User: The target is phosphopantothenoylcysteine decarboxylase from Endopterygota.

Target sequence: MKPERNVMIAATGSVATIKLAQLIRELSDERLPFKFHLKVLITEAAKHFFELEQIPENVPIYHNRDEWITWNKRGDPVLHIDLGKWADLLVIAPLSANSLSKMATGICDNIVMCVVRAWDLEKPLLFAPAMNTRMYDHPITREQIDKLTSWGYKEIPCISKTLMCGDTGNGAMAEVPTIVEAVLSAFQPIK

Starting minibinder: SRLHTFREIPEDMYQDIKAAFDFFLEVKGTDTGATIEYDPEKEILKMEMTDEDGEAVLDYFLQSQ

Here is the predicted structure of the unmutated complex.
């Protein structure tokens, strides 16, 4: 009987969100040494590239505005607190330049950033940045990534790709198998 | 290749995505079998292509913004 872990996946505003279904499939692979229970959070910006039809029906999906609108009707505790308590690990894939800046400065104006703002630092938080090469090369990107890693969050580094427009360089989201391996490594003991 | 379905796509956003898709066809050739379809009443965009090609089209769209 293999251990079970609660993994929360957040997708922010990058085209790499179209890879989310593949990430979910690979994290659900029964050949993995863990059984992962998955929940997905998406921002408003990510929803344009979110492919609901590709996501298994048993994977709950939480939208950026659902907490604030439905919270007033429920009277229950804040949803992002409950999600943070549920999760053993948070992986943000993709993490857009905009969301990176919010994380580095402590802004929590959506469900994803509120989960991050209240995250238990003893639990792993992994992030896979994804942005245009010009944004990636801007000096603030390195500074903000380094700030996140200084808090103990784990970077899953960008890769280089050649774009249709002829631009080339770093800034693309890591490949899905790389993200899966990072999740697995975060749950494995290190001696 | 698979069917990509994107929801809540306003018509002006679709027009910019369509321009990116047309550029993709110029680069890759129309023999790819890639298709694009938009329902303005439902604001649903459908594209049939590989995940890699879909990422490329949407990357160009975002860079053109």

Advisor: All structures and binding outcomes here are computed predictions, not measurements.

User: Will editing the binder's leucine 62 to tyrosine let it engage the target more strongly?

Advisor: No, about as strongly, by prediction. Both side chains rest against target Val15 from the binder's second helix, so the ring appears to add little. The parent sequence stays.

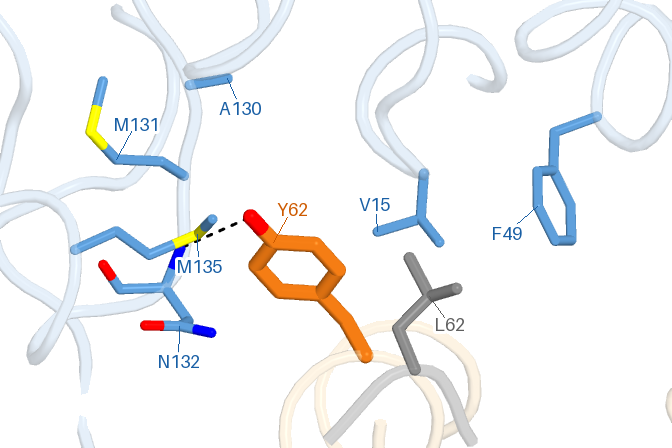
Leucine 62 to tyrosine near target Val15 and Asn132, with the old side chain gray, the new one orange and target residues blue. Each close-up shows one of several predicted models, with close polar atoms joined by dashes; the text counts only contacts that most of the models share.

User: Verdict on phenylalanine 24 to valine?

Advisor: Predicted to be detrimental. Phe24, in the first helix, lies against target Met164. Valine may be too short to replace it, though the variant has no reliable modelled placement.

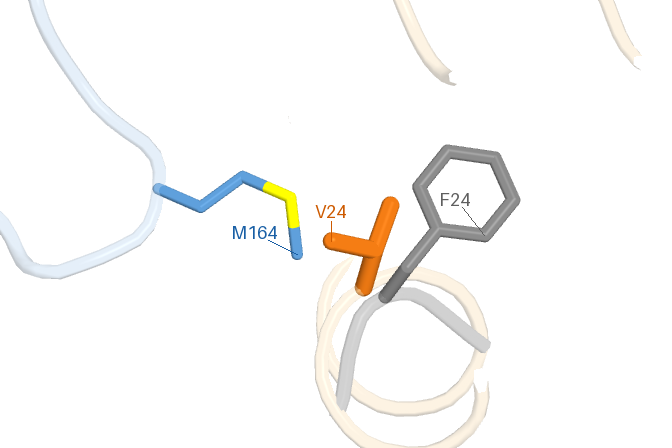
Phenylalanine 24 to valine, overlaid on the parent's pose beside target Met164.

User: Where does aspartate 59 to leucine with leucine 62 to phenylalanine stand against the parent sequence?

Advisor: Behind it in predicted binding. In the parent, Leu62 contacts target Val15 and Asp59 grazes it. The variant's placement is uncertain, and neither edit can be blamed alone.

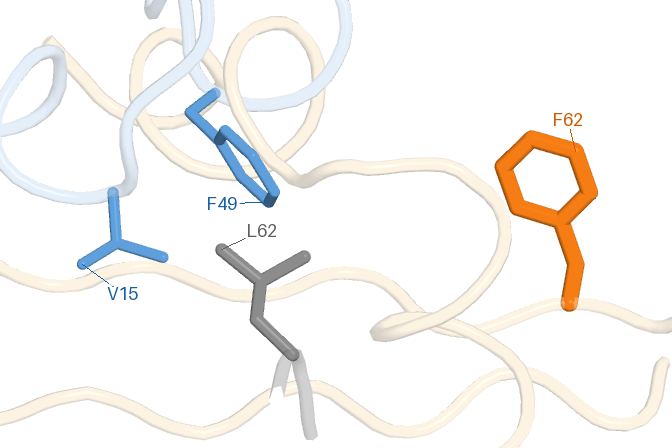
Leucine 62 to phenylalanine, overlaid on the parent's pose near target Val15 and Phe49.

User: Tag alanine 56 to leucine: better, worse or tie.

Advisor: Worse, as modelled. Ala56, in the second helix, sits against target Met164. Leucine might crowd this parent's fit, but there is no dependable pose to confirm that.

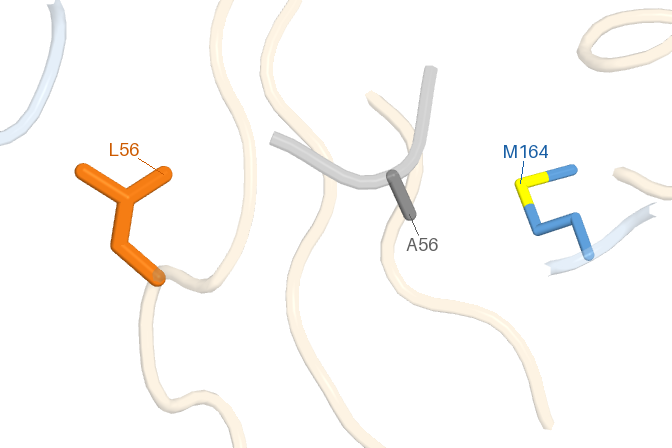
Alanine 56 to leucine, overlaid on the parent's pose beside target Met164.

User: How would arginine 2 to glutamate with glutamate 55 to methionine change the interaction?

Advisor: They are expected to weaken it. Arg2, on the first strand, forms a salt bridge with target Glu51, while Glu55, in the second helix, pairs with target Lys19 and Lys161. Losing these charge matches could explain the result, but the edits are not separated and the pose is unresolved.

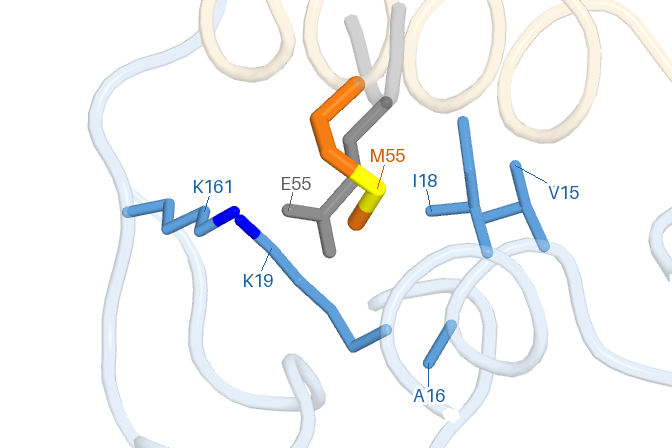
Glutamate 55 to methionine near target Ile18, Lys19 and Lys161.

User: Evaluate glutamine 63 to serine: better binder, worse binder or equivalent?

Advisor: A worse binder, by prediction. Gln63, late in the second helix, only brushes target Leu163, and the variant cannot be placed reliably, so the contacts leave this unexplained. The starting design remains the parent sequence.

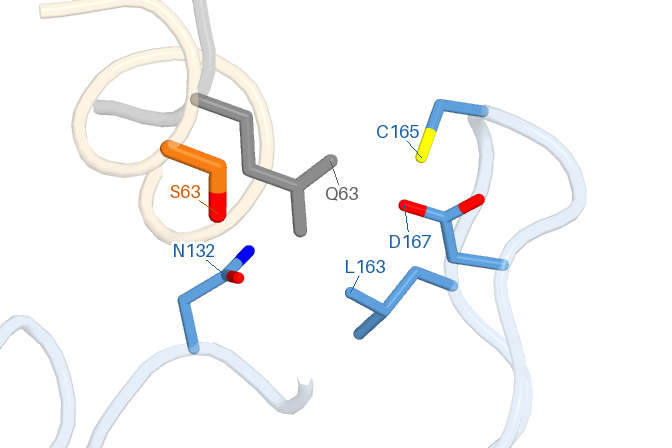
Glutamine 63 to serine, overlaid on the parent's pose near target Asn132 and Leu163.

User: Will glutamate 8 to tyrosine make the binder engage more strongly?

Advisor: Yes, far more strongly in the prediction, and the edit carries forward. In a binder loop, Glu8 pairs with target Lys47 but lies near the like charge of target Glu44. Tyrosine gives up the salt bridge while keeping the packing against Lys47 and a backbone hydrogen bond to target His48. Relief of repulsion may help. Binder Phe23, Phe61 and Gln63 also gain contacts with target Cys165, Val15 and Asn132, respectively.

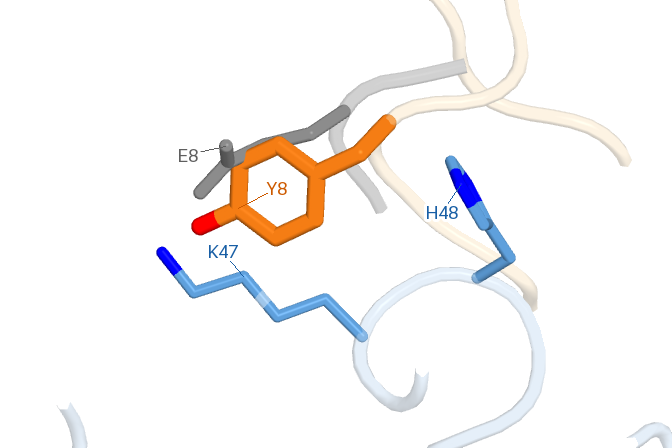
Glutamate 8 to tyrosine beside target Lys47 and His48.

User: Verdict on leucine 62 to glutamate?

Advisor: Highly beneficial to predicted binding, so this becomes the parent sequence. Leu62 leans on target Val15 and Asn132. Glutamate keeps the Val15 contact and forms hydrogen bonds with target Ser14 and the Val15 backbone. This spot seems to reward a well-placed carboxylate, which neither leucine nor an aromatic side chain supplies.

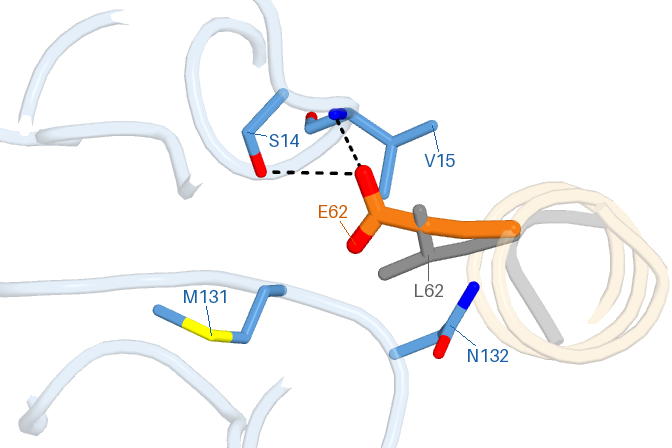
Leucine 62 to glutamate beside target Ser14 and Val15.

User: Where does tyrosine 8 to glutamine with leucine 58 to valine stand?

Advisor: Far behind the parent sequence, as computed. Gln8 keeps the backbone bond to target His48 but loses the packing against Lys47. Leu58, in the second helix, spans target Val15, Ile18 and Phe49, whereas the shorter valine reaches only Val15. The binder shifts, and its Phe23 and Phe24 lose contact with target Cys165 and Met164, respectively. Either edit could contribute.

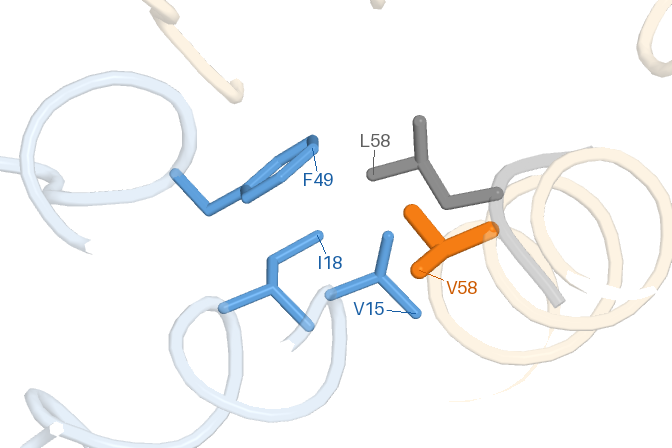
Leucine 58 to valine near target Val15, Ile18 and Phe49.

User: Better, worse or tie for aspartate 51 to glutamine?

Advisor: A predicted tie, so it is not kept. Binder Asp51, in the second helix, has no steady partner, and glutamine merely skims target Ile18, Glu51 and Gln54. Elsewhere, added packing may offset salt bridges lost by binder Arg2 and Glu55.

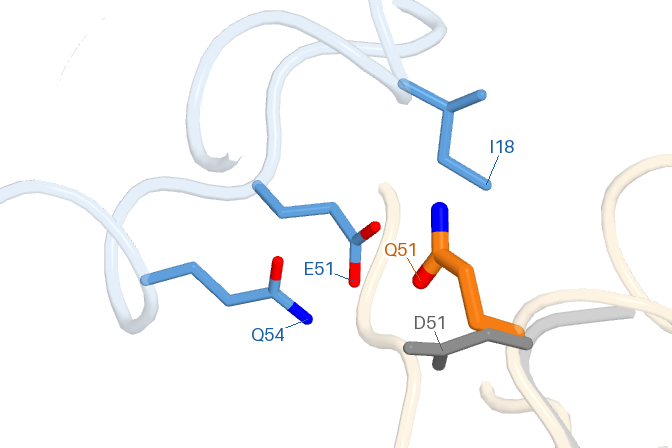
Aspartate 51 to glutamine near target Ile18, Glu51 and Gln54.

User: How would phenylalanine 61 to tyrosine change the interaction?

Advisor: It likely wouldn't, according to the prediction. Either ring meets target Val15 and Phe49 from the second helix, and the hydroxyl finds no evident partner. Phe61 stays.

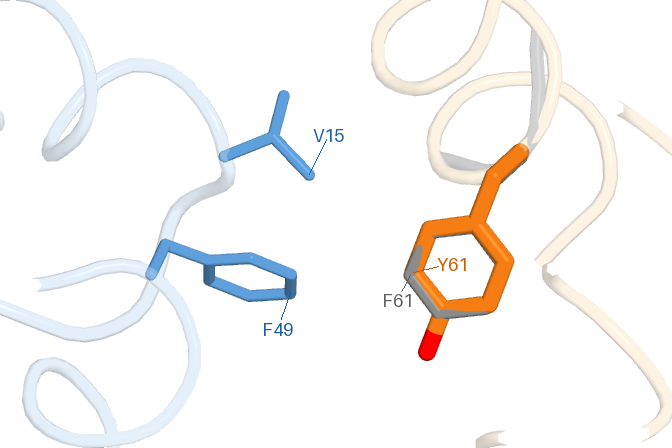
Phenylalanine 61 to tyrosine beside target Val15 and Phe49.

User: Evaluate alanine 20 to serine: better, worse or equivalent?

Advisor: Equivalent in modelled binding. Both small residues just reach target Met164 from the first helix, and Ala20 stays.

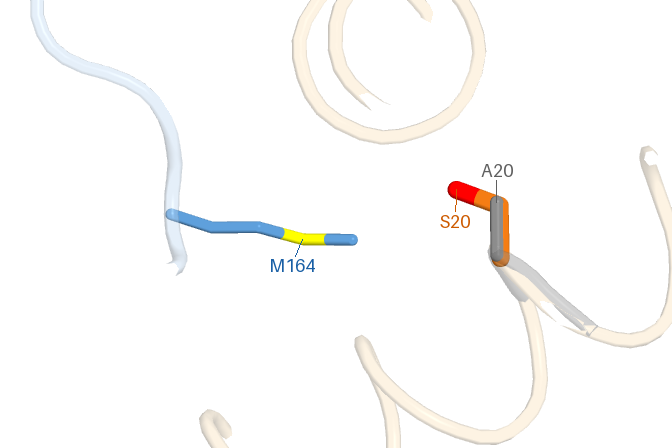
Alanine 20 to serine near target Met164.

User: Will leucine 58 to phenylalanine strengthen engagement?

Advisor: No, predicted strength is about the same, so Leu58 remains. Phenylalanine covers the same target trio of Val15, Ile18 and Phe49. Given valine's shorter reach, spanning this hydrophobic patch may matter more than having a ring.

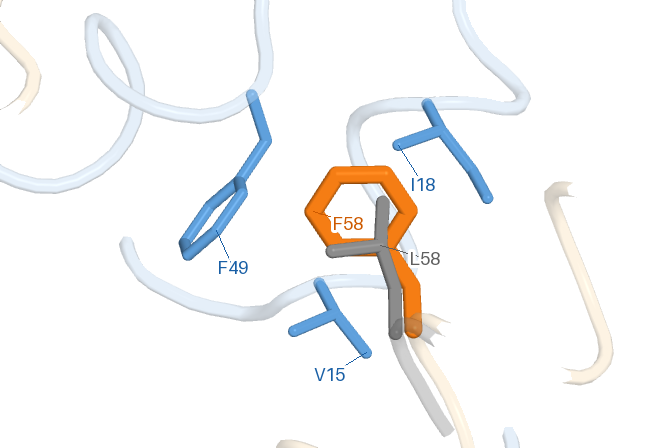
Leucine 58 to phenylalanine near target Val15, Ile18 and Phe49.

User: Verdict on alanine 56 to leucine in the current parent sequence?

Advisor: Predicted to be neutral, and not kept. Ala56 now only grazes target Met164, as does leucine. That looser contact may explain why an edit that costs the starting design is tolerated here.

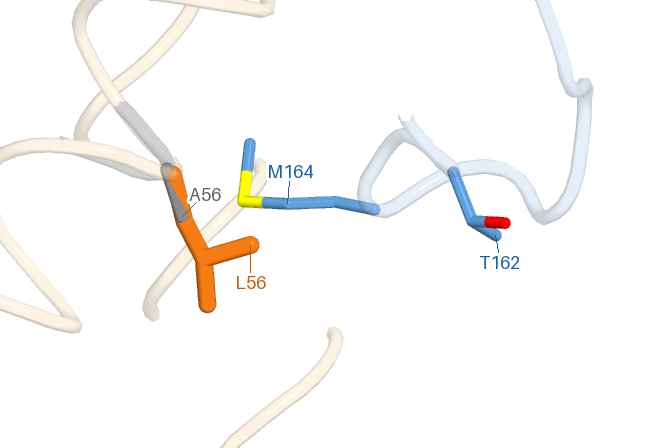
Alanine 56 to leucine near target Thr162 and Met164.

User: Where does glycine 54 to leucine with valine 57 to isoleucine stand?

Advisor: Ahead of the parent sequence in predicted binding, and both second-helix edits carry forward. Gly54 has no stable contact, whereas leucine settles against target Ile18. Binder Glu55 trades packing against Ile18 for target Lys19. Position 57 brushes target Met164 either way. Added hydrophobic contact and a steadier helix without glycine are plausible reasons, but this step isolates neither edit.

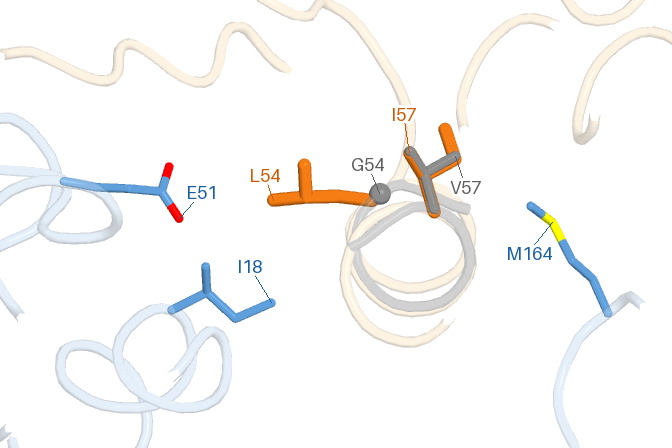
Glycine 54 to leucine and valine 57 to isoleucine near target Ile18, Glu51 and Met164.

User: Tag tyrosine 8 to glutamine with phenylalanine 24 to leucine: better, worse or tie.

Advisor: A tie, as computed, leaving the parent sequence unchanged. Gln8 preserves the contacts with target Lys47 and His48, and Leu24 still meets target Met164. This suggests Val58 is behind the large loss in the earlier step with Gln8, although the parents differ.

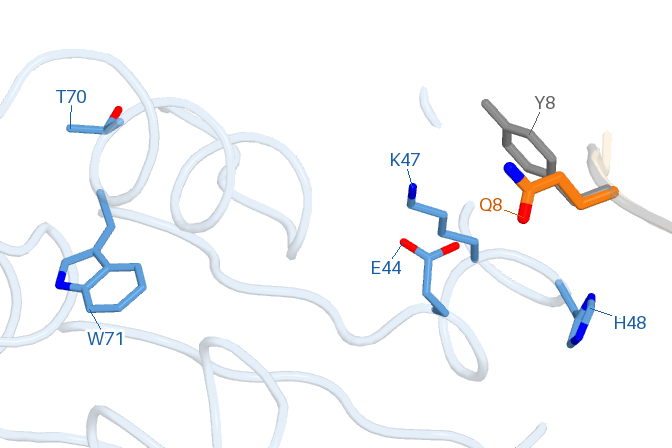
Tyrosine 8 to glutamine near target Glu44, Lys47 and His48.

User: How would alanine 56 to serine with phenylalanine 61 to tyrosine change the interaction?

Advisor: No real change is expected, and neither is kept. Position 56 remains at the fringe of target Met164, and the ring at 61 still covers target Val15 and Phe49.

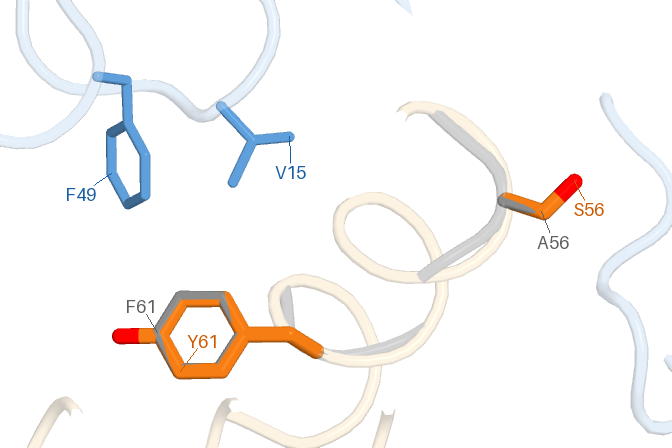
Phenylalanine 61 to tyrosine and alanine 56 to serine, with target Val15 and Phe49.

User: Evaluate phenylalanine 23 to leucine: better, worse or equivalent?

Advisor: Equivalent by prediction, so Phe23 stays. From the first helix it touches target Met164 and Cys165. Leucine retains only Met164, suggesting the second contact is dispensable.

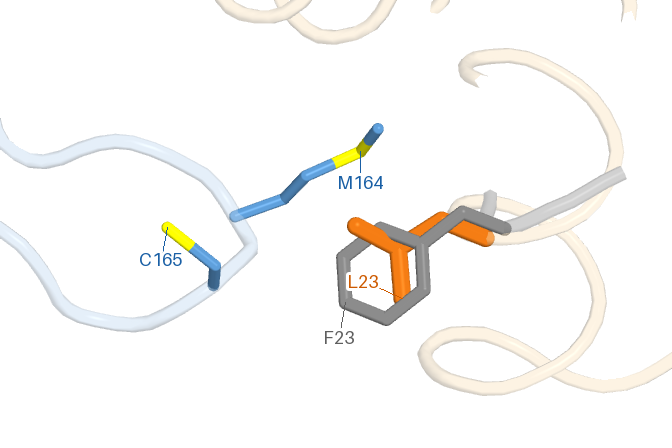
Phenylalanine 23 to leucine beside target Met164 and Cys165.

User: Which design is best overall?

Advisor: The one combining glutamate 8 to tyrosine, glycine 54 to leucine, valine 57 to isoleucine and leucine 62 to glutamate. It is predicted to bind far better than the start, with a confidently modelled interface.

Final sequence: SRLHTFRYIPEDMYQDIKAAFDFFLEVKGTDTGATIEYDPEKEILKMEMTDEDLEAILDYFEQSQ

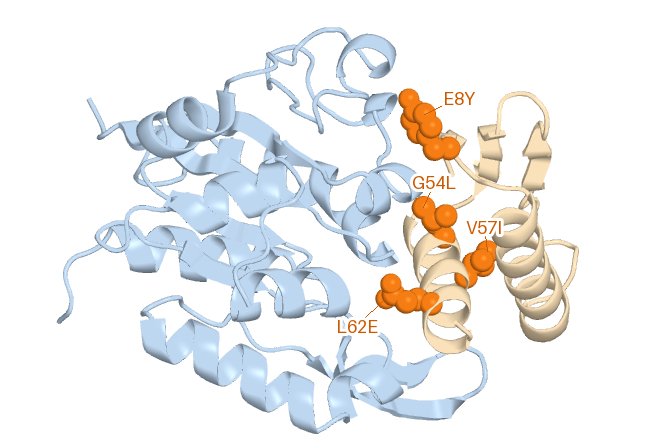
The final complex, with the target pale blue, the binder pale orange and side chains that differ from the start as orange spheres.

User: What does this target want from a binder?

Advisor: The predictions most clearly favor glutamate at binder position 62, hydrogen bonding to target Ser14 and the Val15 backbone, and an uncharged residue at 8, where tyrosine serves and glutamine can be tolerated.

They also favor hydrophobic cover over target Val15, Ile18 and Phe49: leucine or phenylalanine at binder position 58, an aromatic ring at 61, and Leu54 together with Ile57. Target Met164 suits phenylalanine or leucine at binder positions 23 and 24.

Around these patches, the best model sets binder Phe6 against target Ile18 and Phe49, pairs binder Glu55 with target Lys19 and Lys161, and has binder Arg2 and Gln63 hydrogen bonding to target Gln54 and Thr133, respectively.

The predictions argue against glutamate at 8, valine at 24, serine at 63 and probably valine at 58. They also disfavor Glu2 combined with Met55, and Leu59 combined with Phe62. Extra bulk at 56 brings no predicted gain and can hurt, depending on the parent sequence.